# A two-helix minibinder against a TIGR03089 family protein

A leucine in a loop, followed by two glycines and an arginine, gave this site its character. It belonged to a TIGR03089 family protein from Actinomycetes, possibly one domain of it, and the binder was a 67-residue minibinder. All structures and binding outcomes here were computed, and none was measured.

Target sequence: MRAVERTPADLLSSALAADPGRPLVTFYDDATGERVELSVATFANWVAKTANLLQGDLAAAPGGRVALLLPAHWQTAVWLLACASVGAVADVGGDPAAADVVVSGPDTLEAARACSGERVALALRPLGGRFPQPPAGFADYAVEVPSQGDRFAPYAPVDPEEPALIVAGAEYTAAEVVERARADAPGLDLTGPGSRLLSGLPYDTWEGLSAGLYAPLAAGGSVVLCRHLDRLDEDALAKRIESERVTATAR

Starting binder: MSEEEIKREISRILQELYQILQNLYNNVERAKRETDDEESKEIYKEMLKIIQEMMNNIQDIFEELYR

Modelled complex:
Amino acid sequence: MRAVERTPADLLSSALAADPGRPLVTFYDDATGERVELSVATFANWVAKTANLLQGDLAAAPGGRVALLLPAHWQTAVWLLACASVGAVADVGGDPAAADVVVSGPDTLEAARACSGERVALALRPLGGRFPQPPAGFADYAVEVPSQGDRFAPYAPVDPEEPALIVAGAEYTAAEVVERARADAPGLDLTGPGSRLLSGLPYDTWEGLSAGLYAPLAAGGSVVLCRHLDRLDEDALAKRIESERVTATAR
Amino acid sequence: MSEEEIKREISRILQELYQILQNLYNNVERAKRETDDEESKEIYKEMLKIIQEMMNNIQDIFEELYR
């Protein structure tokens, strides 16, 4: 049933209605050894709060540009879906000087200062925790997000035919993101609720975003998203594939 | 039980605690927003501060587990 799913936010709503308790994103960082797992319900809760932050305090409107200076990470996935939920354009690796909002990890704070609009900083700590010392000139996401409502309705309608994503110089409408994700799913062996794709691809290409978020979501499967996967040797990767019940890989 | 299996179980528990505290924070924040009583608002403000400190501590414990 794809007729009612015209935006990435619609894909998340469908996943939530089908099985809120199943894993959606299992995140590894092989530089630290951390593992964090979000169910559909937990991921949707983060998305709702972040979308409320966007449309409320950050005053993001449909068509507004949100530069995401973030690695492949479960928090990045949250922001991508939050942007889609409010009709903002997620500009992956975009120019902060051209953005209405910039969202920066800890390694890109200085570049992000070029944004004259709203500046948000993510510490990228495993559970979404705050900076030990808040970076000056930025809203600390972890300080702002707990007070946000966990029920979301967009202030203005989201038009699936308007731009939703910019990555690697290409612009996609919300509908195109959904259609491309569905088209990719068969080649990634994503065949429904039991499918579980391990991806080590970065988020700076469509292929990485598709494998690491959109295609698993569109297919009703789940993703094992691996940051710094090059730090993991072949035997350890094989053990992860077995223990996580991975059904396919993209790396 | 291997060290890795123990770490995964501790990590799972810490993640669950953090999510419970976020939900608690949201509910106390809603209560603060909805009350007309200034004394109640001050109590809720203090509760929110305590809950945030608890969340910060859980994050710190999680990170220590992997150091």

That leucine, the target's Leu127, lay against both binder helices. Each variant swapped binder residues in the working design, meaning the best one so far, and was compared with it.

## 1. Gln59 to Met

With Gln59 swapped to Met, binding was predicted to be poorer. From helix 2, the glutamine had hydrogen-bonded to the backbone of the target's Leu127 and Gly128 and rested on Gly129. Methionine only grazed that loop, probably because it lacked the amide that suits exposed backbone. Gln59 stayed.

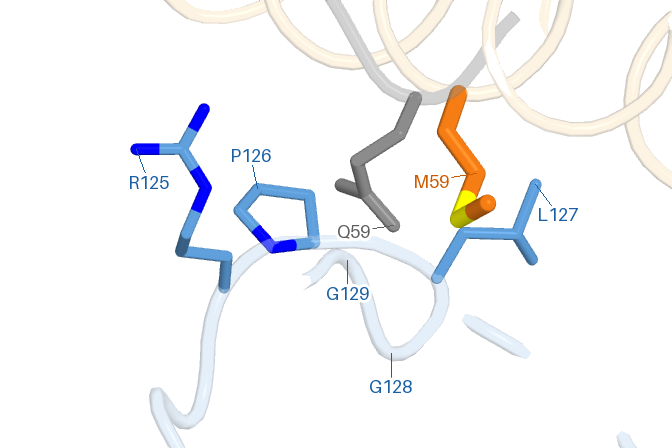
Gln59 to Met beside target residues Arg125 to Gly129, with the old side chain gray, the new one orange and the target blue. Each close-up shows one of several predicted models, with close polar atoms joined by dashes; the text goes by what most predictions agree on, which may be fewer bonds.

## 2. Arg8 to Tyr and Glu63 to Asp

Given Arg8 to Tyr and Glu63 to Asp, the modelled binder took to the target far less readily. Arg8, on helix 1, had hydrogen-bonded to the target's Tyr28 and paired with Glu244, while lying against the like-charged Arg35. Glu63, on helix 2, had paired with the target's Arg125 and touched Pro126. The variant had no reliable placement, so its contacts could not be read. Neither swap could be blamed alone, and both were dropped.

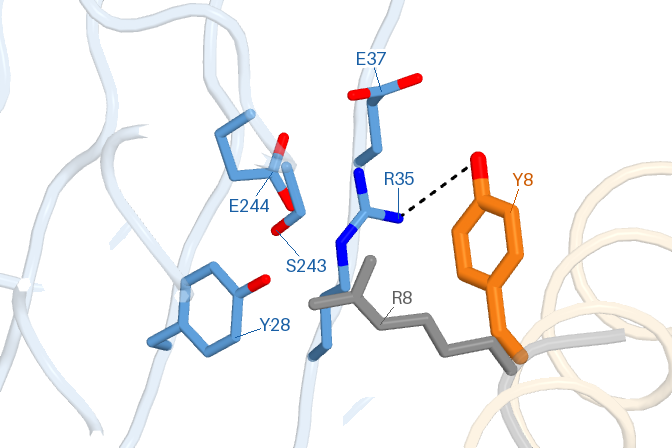
Arg8 to Tyr with the target's Tyr28, Arg35, Glu37, Ser243 and Glu244.

## 3. Asn56 to Met

For the Asn56 to Met variant, expected binding was much weaker than the working design's. Both side chains lay against the target's Arg130 from helix 2, so the contacts did not explain the drop. Perhaps the arginine's charged tip preferred a small polar neighbor. Asn56 stayed.

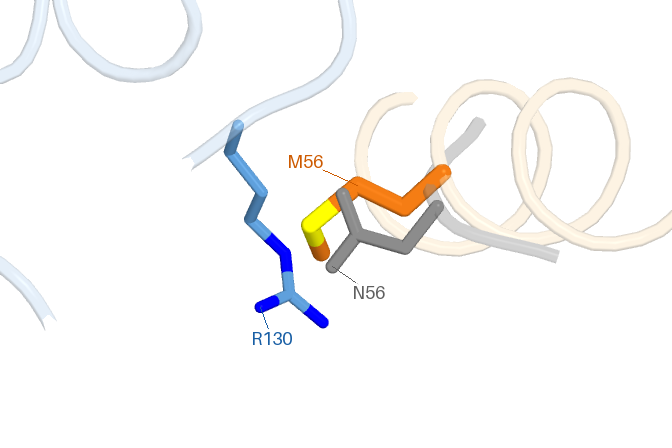
Asn56 to Met beside the target's Arg130.

## 4. Leu14 to Arg

When Leu14 became Arg, binding looked likely to be far poorer. The helix 1 leucine had only brushed the target's Leu127, and the variant could not be placed with confidence. A long, charged side chain may have disturbed a hydrophobic spot or the packing between the binder's helices. The swap was discarded.

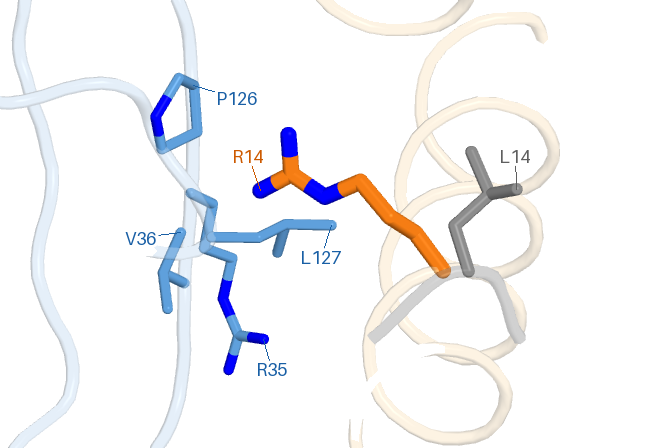
Leu14 to Arg, laid onto the earlier design's pose, with the target's Arg35, Val36, Pro126 and Leu127.

## 5. Leu14 to Tyr and Asn26 to Tyr

Carrying tyrosines in place of Leu14 and Asn26, the binder was predicted to bind about as before. Tyr14 remained at the fringe of the target's Leu127. Position 26, on helix 1, traded a hydrogen bond to the target's Asp150 for packing along Ser147 to Gly149 and a main-chain hydrogen bond with Pro146. Small gains and losses elsewhere accompanied this, and the two swaps may have offset each other. Neither was kept.

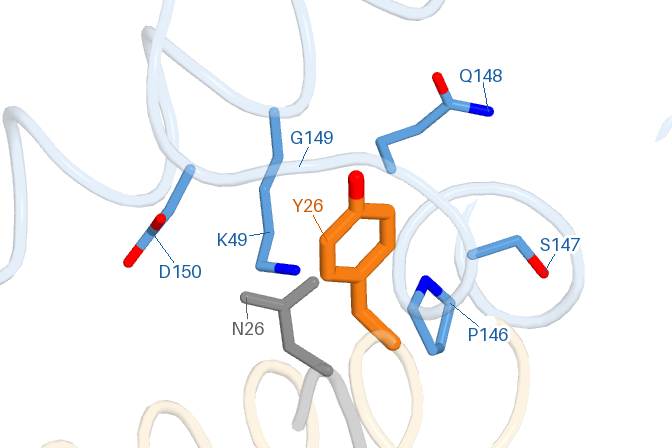
Asn26 to Tyr with the target's Lys49 and Pro146 to Asp150.

## 6. Tyr66 to Asp

For Tyr66 to Asp, the prediction was weaker binding. The ring, at the end of helix 2, had covered the target's Gly33 and Glu34, whereas aspartate reached only Glu34. Losing a flat cover for the glycine and setting an acid beside an acid could both have hurt. Tyr66 stayed.

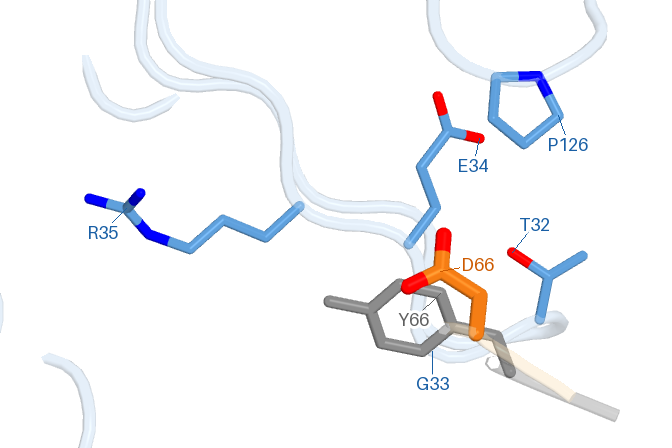
Tyr66 to Asp with the target's Thr32 to Arg35 and Pro126.

## 7. Leu14 to Phe and Asp60 to Gly

With Leu14 swapped to Phe and Asp60 to Gly, modelled binding was poorer. The old residues had only skimmed the target's Leu127 and Arg125, respectively, and neither replacement held a lasting contact. Glycine may have loosened helix 2 and removed a useful charge, but its share could not be separated from the phenylalanine's. Both were dropped.

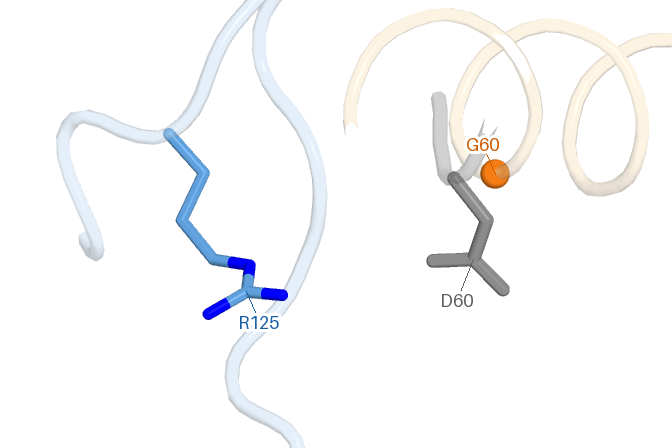
Asp60 to Gly beside the target's Arg125.

## 8. Asn26 to His

With Asn26 changed to His, the binder was predicted to engage the target more readily. Histidine gave up the hydrogen bond to the target's Asp150, bonded instead to the backbone of Ser147 and Gln148, and packed on Gln148 and Gly149. A compact polar ring seemed to suit this stretch, even though the binder's Gln59 lost its bond to Gly128 and Glu63 its packing on Arg125. His26 entered the working design.

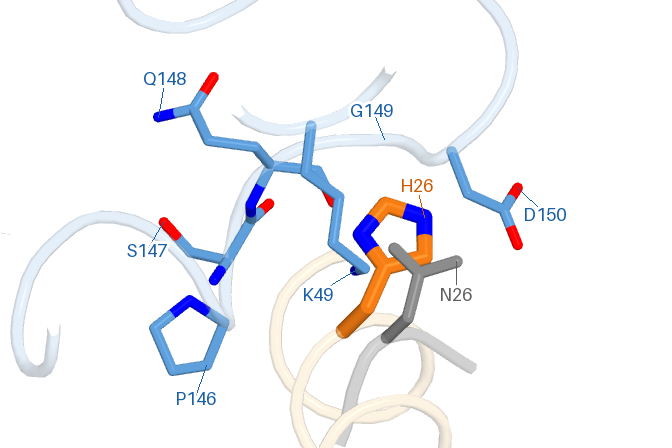
Asn26 to His with the target's Lys49 and Pro146 to Asp150.

## 9. Leu14 to Arg and Gln22 to Arg

For the variant with Leu14 to Arg and Gln22 to Arg, expected binding was far weaker, and the binder sat differently. Arg14 now met the target's Ala153 to Tyr155. Position 22, on helix 1, left the target's Trp46 and Pro146 for salt bridges with its Asp57 and Glu144 and contacts with Ser147 and Gln148. These new bonds evidently did not make up for the original fit. Arg14 had already fared badly alone, so Arg22 could not be judged, and neither was kept.

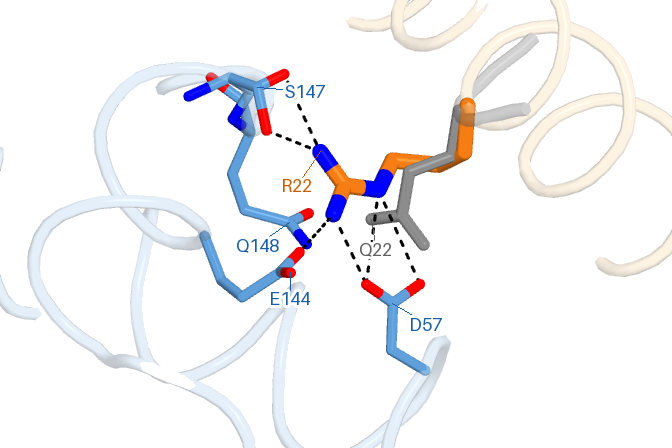
Gln22 to Arg, with the old binder laid onto the new pose, beside the target's Asp57, Glu144, Ser147 and Gln148.

## 10. Asn56 to Asp

Once Asn56 became Asp, binding was predicted to be better. The asparagine, by now hydrogen-bonded to the target's Arg130, gave way to a salt bridge. Adding a complementary charge with almost no change of shape probably outweighed the packing lost by the binder's His26 on Gly149 and Met55 on Pro146. Asp56 was carried forward.

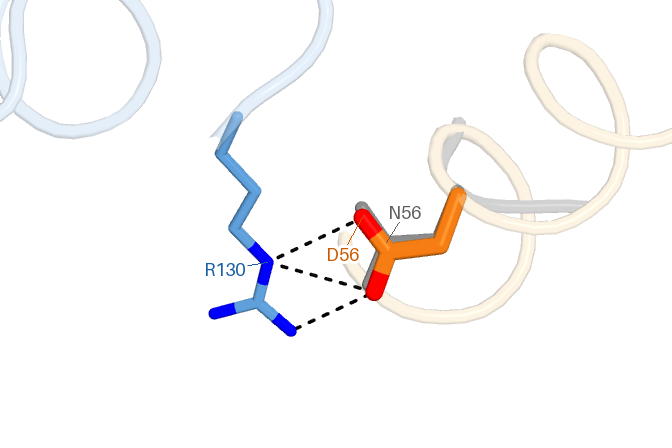
Asn56 to Asp beside the target's Arg130.

## 11. Asp56 to Tyr

With Asp56 changed to Tyr, the modelled binder bound much less readily. The ring lay against the target's Arg130, but the salt bridge was gone, and packing shifted elsewhere along both helices. As with methionine earlier, bulk seemed a poor substitute for a short polar partner. Asp56 stayed.

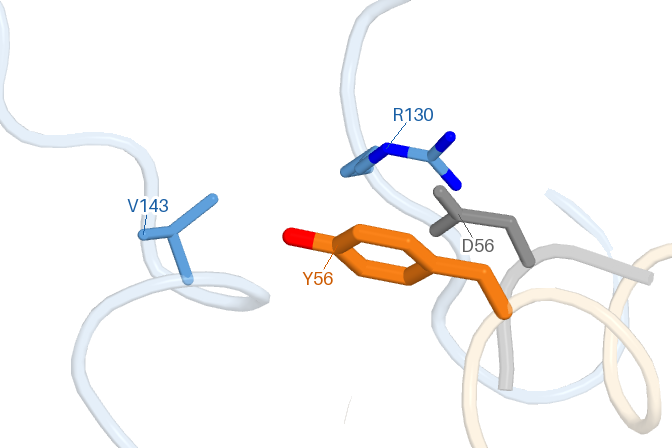
Asp56 to Tyr with the target's Arg130 and Val143.

## 12. Gln22 to Met and Gln52 to Phe

For Gln22 to Met together with Gln52 to Phe, expected binding was stronger. Met22 kept contact with the target's Trp46 and exchanged Pro146 for Lys49. On helix 2, Gln52 had touched only the target's Arg130, while Phe52 also reached Val143 and Pro146, and the binder's Met55 regained Pro146. The pair plausibly covered this largely nonpolar patch better, although neither swap was tested alone. Both joined the working design.

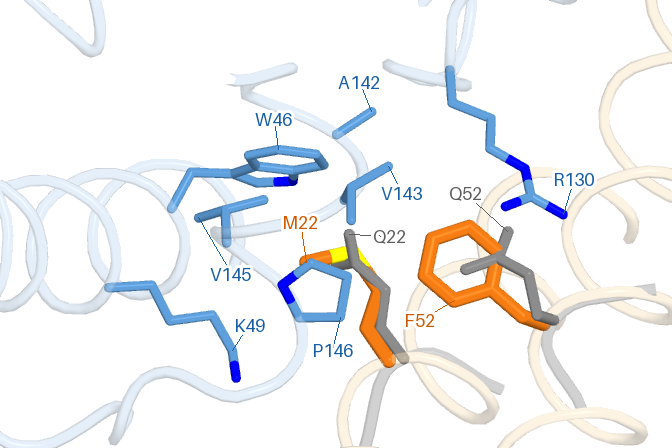
Gln22 to Met and Gln52 to Phe with the target's Trp46, Lys49, Arg130, Ala142, Val143, Val145 and Pro146.

## 13. Gln19 to Met

When Gln19 became Met, predicted binding was comparable. The helix 1 glutamine had packed on the target's Thr42 and Trp46 and hydrogen-bonded to the latter. Methionine lost that bond but kept the packing and added Asn45, apparently an even trade. Gln19 stayed.

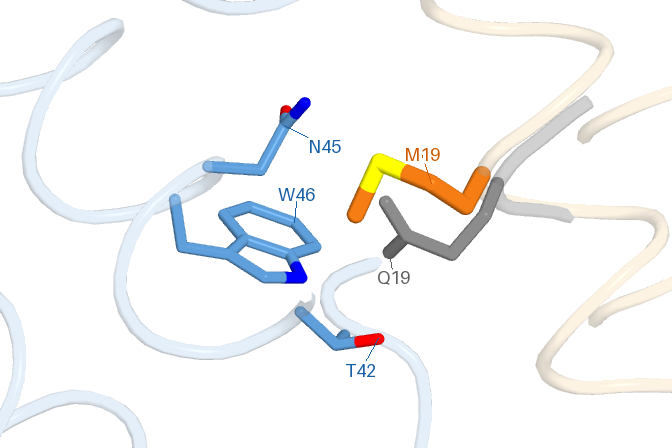
Gln19 to Met with the target's Thr42, Asn45 and Trp46.

## 14. Tyr18 to Phe

With Tyr18 changed to Phe, the binder was expected to bind much as before. Both rings packed from helix 1 onto the target's Leu127, and phenylalanine also touched Gly128 and Gly129. The hydroxyl therefore seemed dispensable, but Tyr18 was retained.

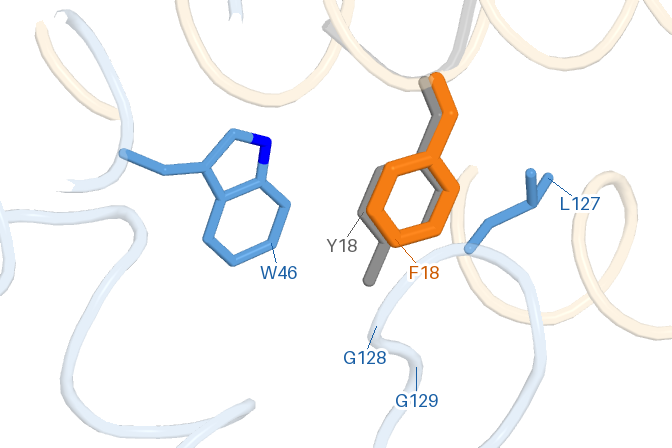
Tyr18 to Phe with the target's Trp46 and Leu127 to Gly129.

## 15. Arg8 to Trp

For Arg8 to Trp, computed binding was on par with the working design's. Tryptophan lost the bonds to the target's Tyr28 and Glu244 but packed on Arg35, Ser243 and Glu244. That packing, with relief from the like charge of Arg35, may have balanced the loss. Arg8 stayed.

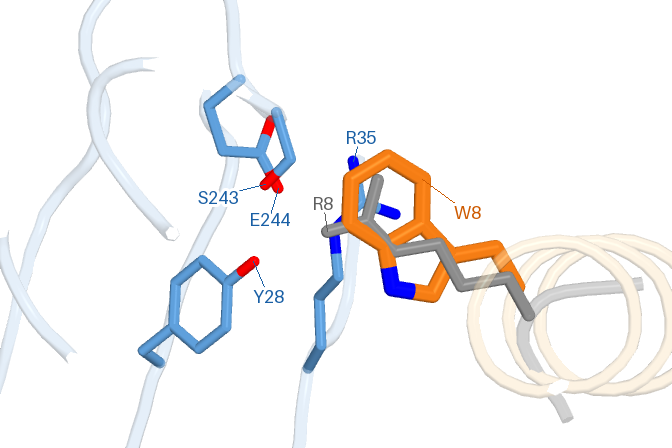
Arg8 to Trp with the target's Tyr28, Arg35, Ser243 and Glu244.

## The best design

Variant 12 was best overall, carrying Met22, His26, Phe52 and Asp56. Its interface was confidently modelled, and its predicted binding was far better than the starting binder's.

Final binder: MSEEEIKREISRILQELYQILMNLYHNVERAKRETDDEESKEIYKEMLKIIFEMMDNIQDIFEELYR

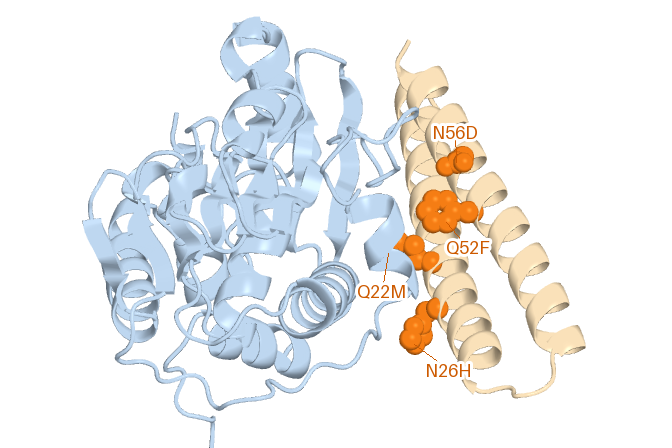
The whole final complex, with the target pale blue, the binder pale orange and the side chains that differ from the start as orange spheres.

## What the target wanted

The predictions favored polar side chains facing exposed target backbone: Gln59 at the Leu127 loop and His26 at Ser147 and Gln148. They also favored a short acid at binder position 56 for the target's Arg130. The binder's Asp60 and Glu63 paired with Arg125, though neither was tested alone.

Nonpolar cover came from the binder's Tyr18 and Phe62 on Leu127, Tyr66 on Gly33, and the jointly introduced Met22 and Phe52 around Trp46, Val143 and Pro146. Binder positions 8, 18 and 19 tolerated Trp, Phe and Met, respectively.

The predictions argued against arginine at 14, bulky uncharged residues at 56, losing the amide at 59, and an acid in place of the ring at 66.